Mutating a nanobody against isopentenyl-diphosphate Delta-isomerase

The target is isopentenyl-diphosphate Delta-isomerase from Mycobacteriales.

Target sequence: MIIHNERRLPVAPKQPPLTADSEHVVLLDDALLPAGSAPKATVHDAETPLHLALSCYLFDQDRRLFVSQRARSKLTWPGVVTNSACGHPLPGEPLHHAARRVVRRELGCEIRELSTVLPHFSYRAVSSANIVEWEYCPVVVARVDSRELSPNPEEVEGGLWLRWDSFVELARQPEAMGLSPWCRLQMKELGEHQAPYERADRTNELPGYLQ

Starting nanobody, numbered sequentially: QVQLVESGGGLVQPGGSLRLSCAASGSIGSLLSSGWYRQAPGKQRELVAHIKSDGSTRYADSVKGRFTISRDNAKNTVYLQMNSLKPEDTAVYYCNEFRMEPVDPGGEIYLIRNSWGQGTQVTVSS

Computed backbone of the complex, before any changes:
């Protein structure tokens, strides 16, 4: 079964961007519609409910991807190599607003261009510490200026700027980079023959509450 | 390999001043950012002050107007001038840097490296 069989979600009402509390995540029902919220600080455990997330792939002015290493101080997947940034939209927050907020907070960058390349991506993973991630996690591609990079050391241990095809080749090697499970799954969907920034913008396929 | 050494901490009375220094040695590559963080007993480490390579700065609300971050690029040293010190400023102060360096001969792959100092104690006695 190809995961692209997801039906389109309903259009959300117009709402201004949230200016408020960043400490909650959006819980989702099995139709991927908002069904309440939970404090971010306590939502991840052995029984993590399905919730809304996002993944960012950042490309610089020379078309290099930022591949991040998660800070060793993080509770989940510490020190693991992954896509550029991940985060959780706030209740009522459009996906692209959330992506700009997350990238600014974690990496210090301003997004120049932004598109949605995997609007239907979802995954569930269990860490070695028995912590569950279970997310509807649309994937965005963004353009940034690598000279603006100013990582938050509580989120980011370090990383690499490299071209997409180099990253794909490194991900194949038997001596694993230790890629996050969501990054592995996302790379599989993005494919090897086209860089993510060459893919069509599919923002119009997002559920209305994320537009 | 970059090593960061903090100095300038110590014991000071409320209202006093201290100047912290963080000297980088063995550094390779381009500086992206430097910062000062602090951790009081039983608390999480928090940002105090941050400076990007372009000179732009950011401060925690609790220190705005009292603390100033600056950098001397020729000496690879970042400073924190701390004025009007309060007992609440008592903590271990750590410096942090991110640097970018090429790791292949063609300059196609850049490593972003995080470095922390070992910390310097600041105590503001009541």
């Amino acid at each position: 079964m190809i995961i692209h069989n997801e039906r389109r979600l309903p259009v959300a009402p117009k709402q201004p961007p949230l200016t408020a509390d960043s400490e909650h995540v959006v819980l989702l029902d099995d139709a991927l519609l908002p069904a309440g919220s939970a404090p971010k600080a306590t939502v991840h455990d052995a029984e993590t409910p399905l919730h809304l997330a996002l993944s960012c792939y950042l490309f610089d002015q020379d078309r290099r991807l930022f591949v991040s290493q998660r800070a060793r101080s993080k509770l989940t997947w510490p020190g693991v190599v992954t896509n550029s940034a991940c985060g959780h939209p706030l209740p009522g927050e459009p996906l692209h607003h959330a992506a700009r907020r997350v990238v600014r907070r974690e990496l210090g960058c301003e997004i120049r261009e932004l598109s949605t390349v995997l609007p239907h991506f979802s995954y569930r993973a269990v860490s070695s510490a028995n912590i569950v991630e279970w997310e509807y996690c649309p994937v965005v591609v963004a353009r940034v200026d690598s000279r603006e990079l100013s990582p938050n050391p509580e989120e980011v241990e370090g990383g690499l700027w490299l071209r997409w095809d180099s990253f794909v080749e490194l991900a194949r090697q038997p001596e694993a980079m230790g890629l996050s499970p969501w990054c592995r799954l996302q790379m599989k969907e993005l494919g090897e023959h086209q860089a993510p920034y060459e893919r069509a913008d599919r923002t119009n396929e997002l559920p209305g509450y994320l537009q | 390999q970059v090593q960061l050494v903090e100095s300038g901490g110590g014991l000071v009375q409320p209202g006093g001043s201290l100047r912290l220094s963080c000297a980088a040695s063995g550094s390779i590559g381009s500086l992206l950012s430097s910062g000062w963080y602090r951790q009081a007993p039983g608390k999480q480490r928090e940002l105090v002050a941050h400076i990007k390579s372009d000179g732009s700065t950011r401060y925690a609300d609790s220190v705005k107007g009292r603390f100033t971050i600056s950098r001397d690029n020729a000496k690879n040293t970042v400073y924190l001038q701390m004025n009007s010190l309060k007992p609440e400023d008592t903590a271990v102060y750590y410096c942090n840097e991110f640097r970018m360096e090429p790791v292949d001969p063609g300059g196609e792959i850049y490593l972003i490296r995080n470095s922390w100092g070992q910390g310097t104690q600041v105590t503001v006695s009541s």

All structures here are modeled, and every effect on binding is a prediction rather than a measurement.

Round 1 makes I109T in the binder's CDR3, where isoleucine rests against target L162. The mutation is predicted to boost binding and becomes the baseline. Threonine keeps that contact, while binder E108 gains a salt bridge to target R163 and binder N114 a hydrogen bond to the target's E157 backbone. The benefit may therefore be indirect.

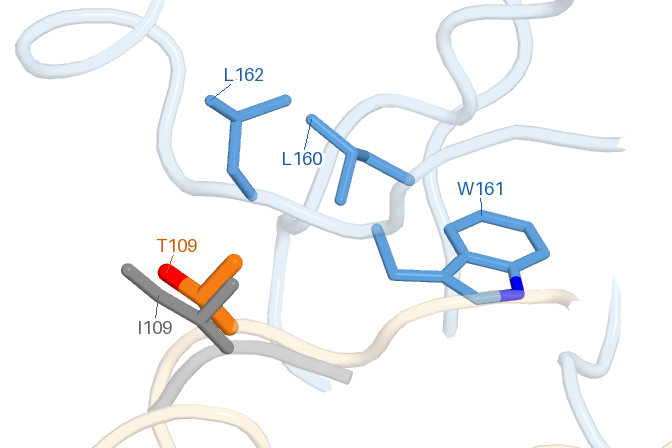
I109T near target L160, W161 and L162, with the old binder overlaid on the new pose, the old side chain gray, the new one orange and target residues blue. Each close-up shows one of several predicted models, with close polar atoms joined by dashes; the discussion ignores those that don't recur across predictions.

Round 2 combines N96R and I112T in CDR3. N96 touches target P153, while I112 sits against target F66, L149, G159 and W161 and pairs its backbone with G159. The variant ranks far worse and is dropped. It has no reliable pose, so crowding by arginine and polarity in a hydrophobic patch are only possible explanations.

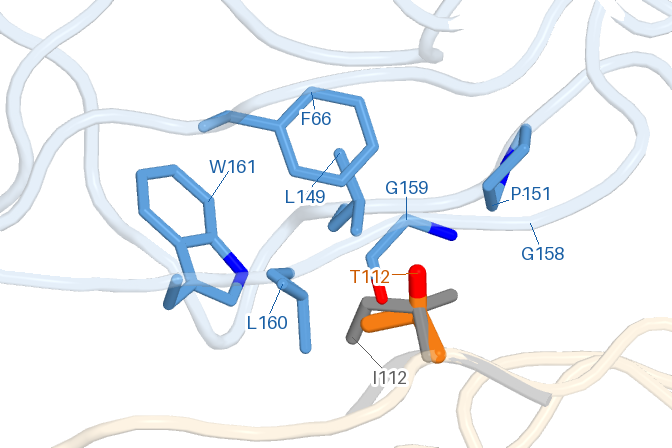
I112T overlaid on the earlier pose, near target F66, L149, G159 and W161.

Round 3 tries I112M alone, at that same hydrophobic patch. Predicted binding is reduced, and isoleucine stays. Methionine keeps target F66 and the backbone bond but trades L149 and W161 for P151 and G158. Binder M100 picks up target W161, and binder N114 loses its hydrogen bond. A flexible, unbranched chain may fit this patch less snugly.

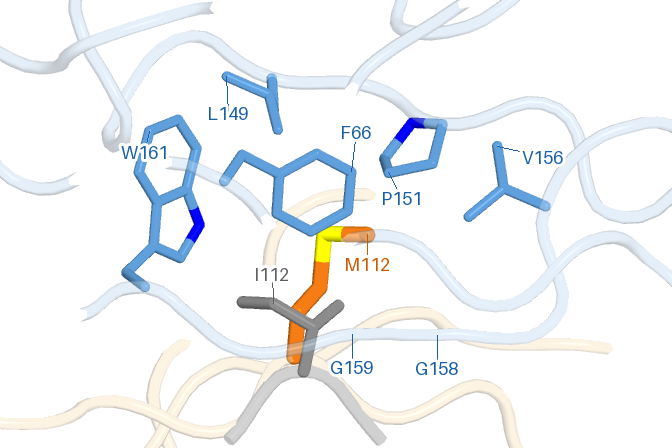
I112M among target F66, L149, P151, G158 and W161.

Round 4 pairs L111M with N114D in CDR3. L111 lies against target L160, and N114 touches target E157 and bonds to its backbone. The pair is predicted to be strongly deleterious and is discarded. The binder cannot be placed with confidence. Aspartate might repel E157, but its effect cannot be separated from methionine's.

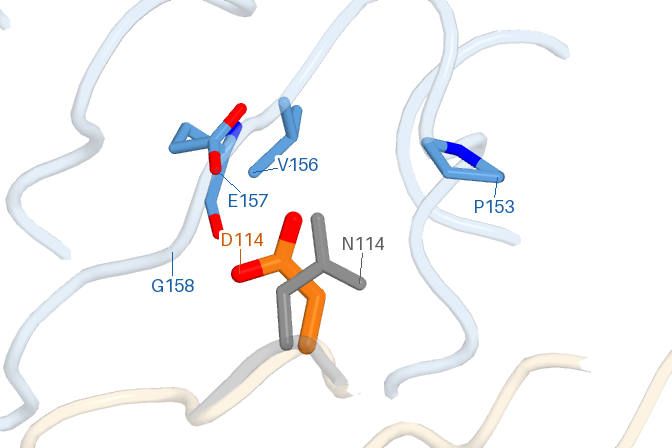
N114D overlaid on the earlier pose, near target P153, V156, E157 and G158.

Round 5 makes I112V, shortening the side chain that meets target F66, L149 and W161. Predicted affinity is higher, and valine joins T109 in the baseline. It retains F66, L149 and the G159 backbone bond but gives up W161, and binder N114 lets go of target E157. These losses do not explain the gain, though a compact, branched residue may sit more easily here.

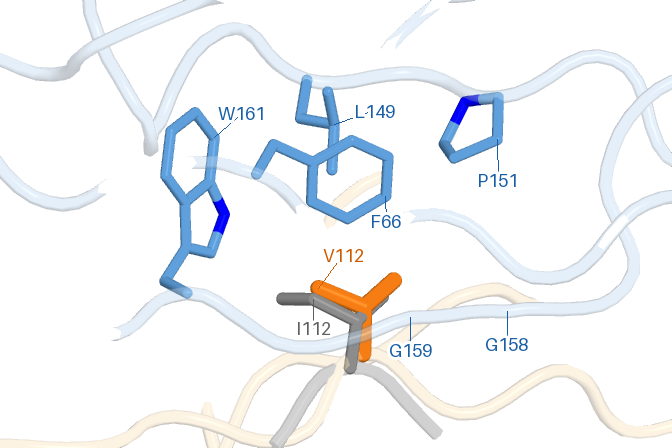
I112V beside target F66, L149, G159 and W161.

Round 6 combines E108R in CDR3 with the reversal V112I. The E108 backbone bonds to target R64, and V112 touches target F66, L149 and G159. Predicted binding is sharply reduced, so neither is kept. R108 preserves the backbone bond, I112 regains target W161, and binder N114 again touches target E157. Undoing round 5 probably accounts for some of the loss, and arginine may add to it, though the contacts do not show how.

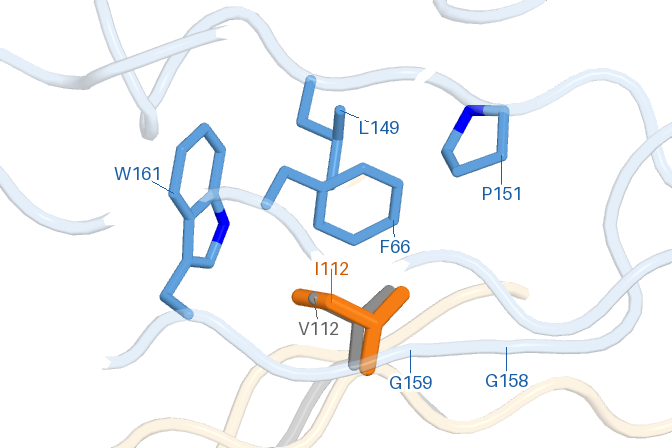
V112I beside target F66, L149, G159 and W161.

Round 7 introduces L32W in CDR1 and V112Y. Both old residues touch target L149, and V112 also meets F66 and G159. The design ranks far worse, leaving the baseline in place. In a shifted pose, W32 bonds to the L149 backbone and Y112 exchanges F66 for W161. Binder K52 and N114 find new backbone partners, but binder S33 and K52 leave target S150, and K52 loses target G108. The added bulk plausibly displaces the binder.

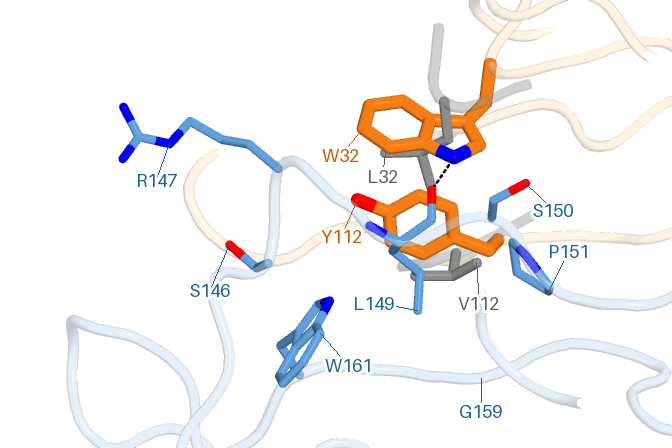
V112Y and L32W near target R147, L149, S150 and W161.

Round 8 makes L32V and, in CDR3, F98L. L32 leans on target L149, and F98 on target P151 and P153. Together they are predicted to diminish binding greatly, and both are dropped. No dependable pose emerges. Smaller side chains may cover these nonpolar residues poorly, but neither mutation can be singled out.

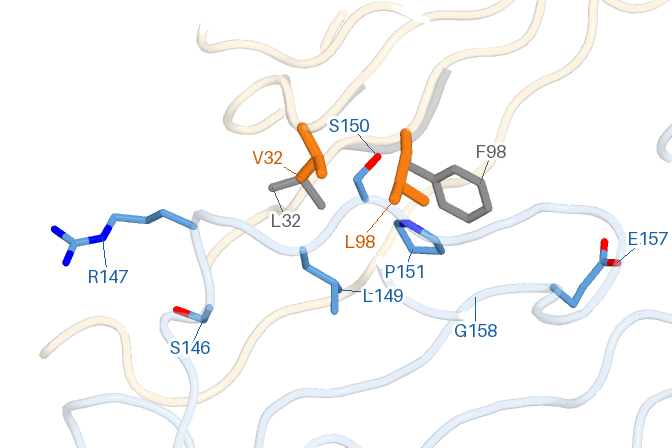
F98L and L32V overlaid on the earlier pose, near target L149, S150 and P151.

Round 9 makes K52S in CDR2. Lysine hydrogen-bonds to the backbone of target G108 and lies along target S150. Predicted affinity is much lower, so lysine stays. Serine only grazes S150 and is probably too short to reach G108.

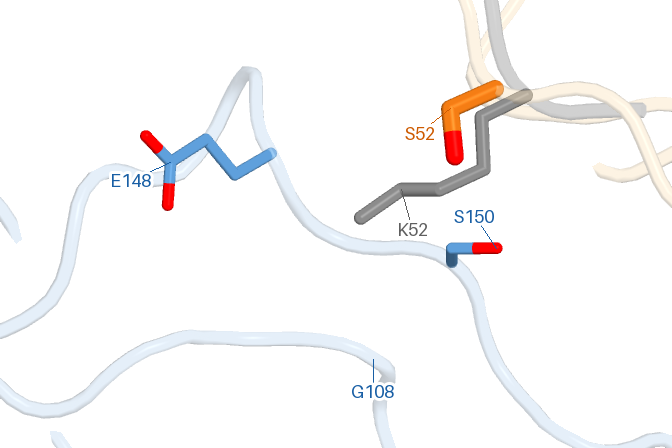
K52S near target G108, E148 and S150.

Round 10 tests Y110N in CDR3. Tyrosine contacts target R64 and W161 and pairs its backbone with W161. Predicted binding is essentially unchanged, and the baseline keeps tyrosine. Asparagine loses R64 but holds both interactions with W161, suggesting that the aromatic ring is dispensable.

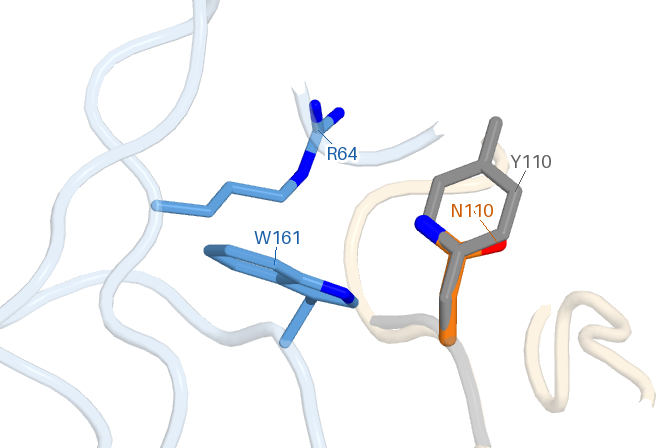
Y110N beside target R64 and W161.

Round 11 combines Y110L and L111E. Y110 touches target R64 and W161, and L111 touches target L160. The pair is predicted to be beneficial, and both enter the baseline. Each new residue keeps its predecessor's partners, so the contacts do not explain the gain or assign it to either. Glutamate's methylene groups can presumably rest on L160 while its charge stays solvated.

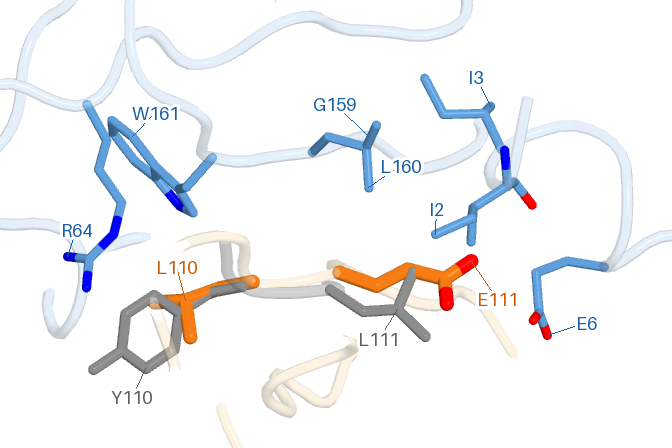
Y110L and L111E near target R64, L160 and W161.

Round 12 makes F98W, enlarging the ring against target P151 and P153. It is predicted to be neutral and is not adopted. The pose shifts as tryptophan bonds to the P151 backbone and also reaches target V156, E157 and G158. Binder L32 and S33 gain interactions, but binder N96 leaves P153. The rearrangement may offset the added contacts.

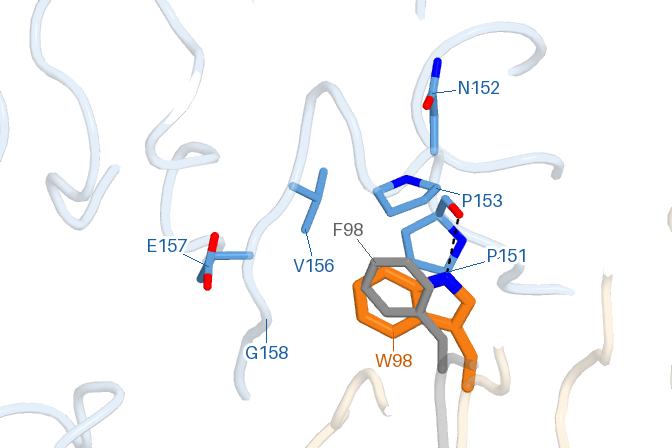
F98W among target P151, P153, V156, E157 and G158.

Round 13 tries K52Q, replacing the lysine that reaches target G108 and S150. This ranks far worse, and lysine is retained. The binder shifts, glutamine lands on target G178, and binder E108 loses its bond to target R64. Taken with serine, this suggests that the site needs lysine's reach, its charge, or both.

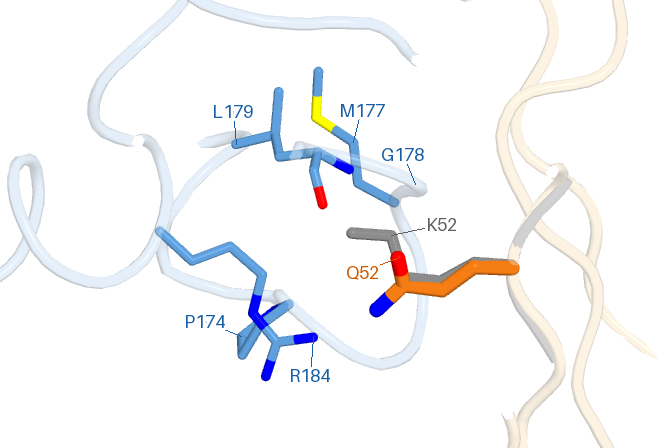
K52Q near target M177, G178 and L179, with the old binder overlaid on the new pose.

Round 14 makes E108K, at a residue whose backbone bonds to target R64. Predicted affinity is about the same, and glutamate stays. Lysine keeps the bond, although it sits near the like charge of target R163. A backbone contact may explain this tolerance, and positive charge alone seems unlikely to explain round 6.

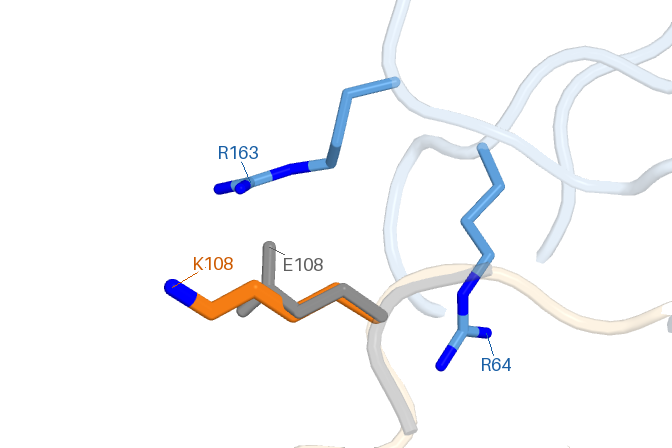
E108K beside target R64 and R163.

Round 15 pairs L32R with V112E. Both old residues touch target L149, and V112 also meets target F66 and bonds to the G159 backbone. Predicted binding is greatly reduced, and the baseline stands. The binder adopts a different pose in which neither new residue holds a consistent contact. Burying charge against this hydrophobic surface is probably costly.

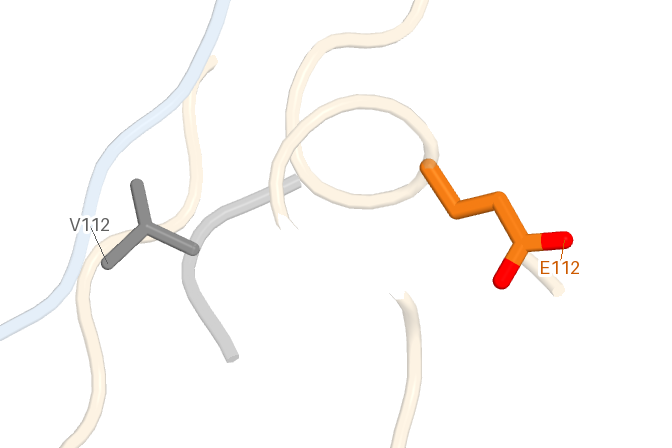
V112E with the old binder overlaid on the new pose and no target residue near enough to draw.

The best design comes from round 11 and carries I109T, Y110L, L111E and I112V. It ranks far better than the start, and its interface is predicted with confidence.

Final sequence: QVQLVESGGGLVQPGGSLRLSCAASGSIGSLLSSGWYRQAPGKQRELVAHIKSDGSTRYADSVKGRFTISRDNAKNTVYLQMNSLKPEDTAVYYCNEFRMEPVDPGGETLEVRNSWGQGTQVTVSS

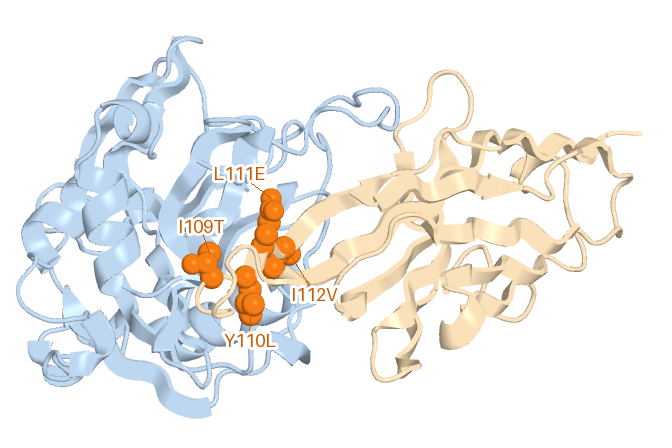
The final complex, with the target pale blue, the binder pale orange and the mutated side chains as orange spheres.

Against this target, the predictions favor a CDR3 that pairs with a target strand, through backbone bonds from binder positions 110 and 112 to W161 and G159. Position 112 does best with a small, branched hydrophobic side chain, valine, against target F66 and L149. Threonine is favored at 109, as is leucine at 110 together with glutamate at 111. Position 110 also tolerates asparagine, and 108 tolerates lysine.

Around that strand, the predictions favor keeping binder K52 for target G108 and S150, leucine at 32 for target L149, and an aromatic ring at 98 for target P151 and P153. Binder S33 and H50 also meet target S150, framework Y37 and W116 meet P153, and framework Q44 and R45 meet the target loop from Q15 to L18, though none of these is varied. Avoid serine or glutamine at 52 and methionine at 112. Charged or bulky residues at 32 and 112 also look unfavorable, as do N96R, F98L, E108R and N114D, but that evidence comes only from paired mutations. Extra contacts alone do not ensure higher predicted affinity.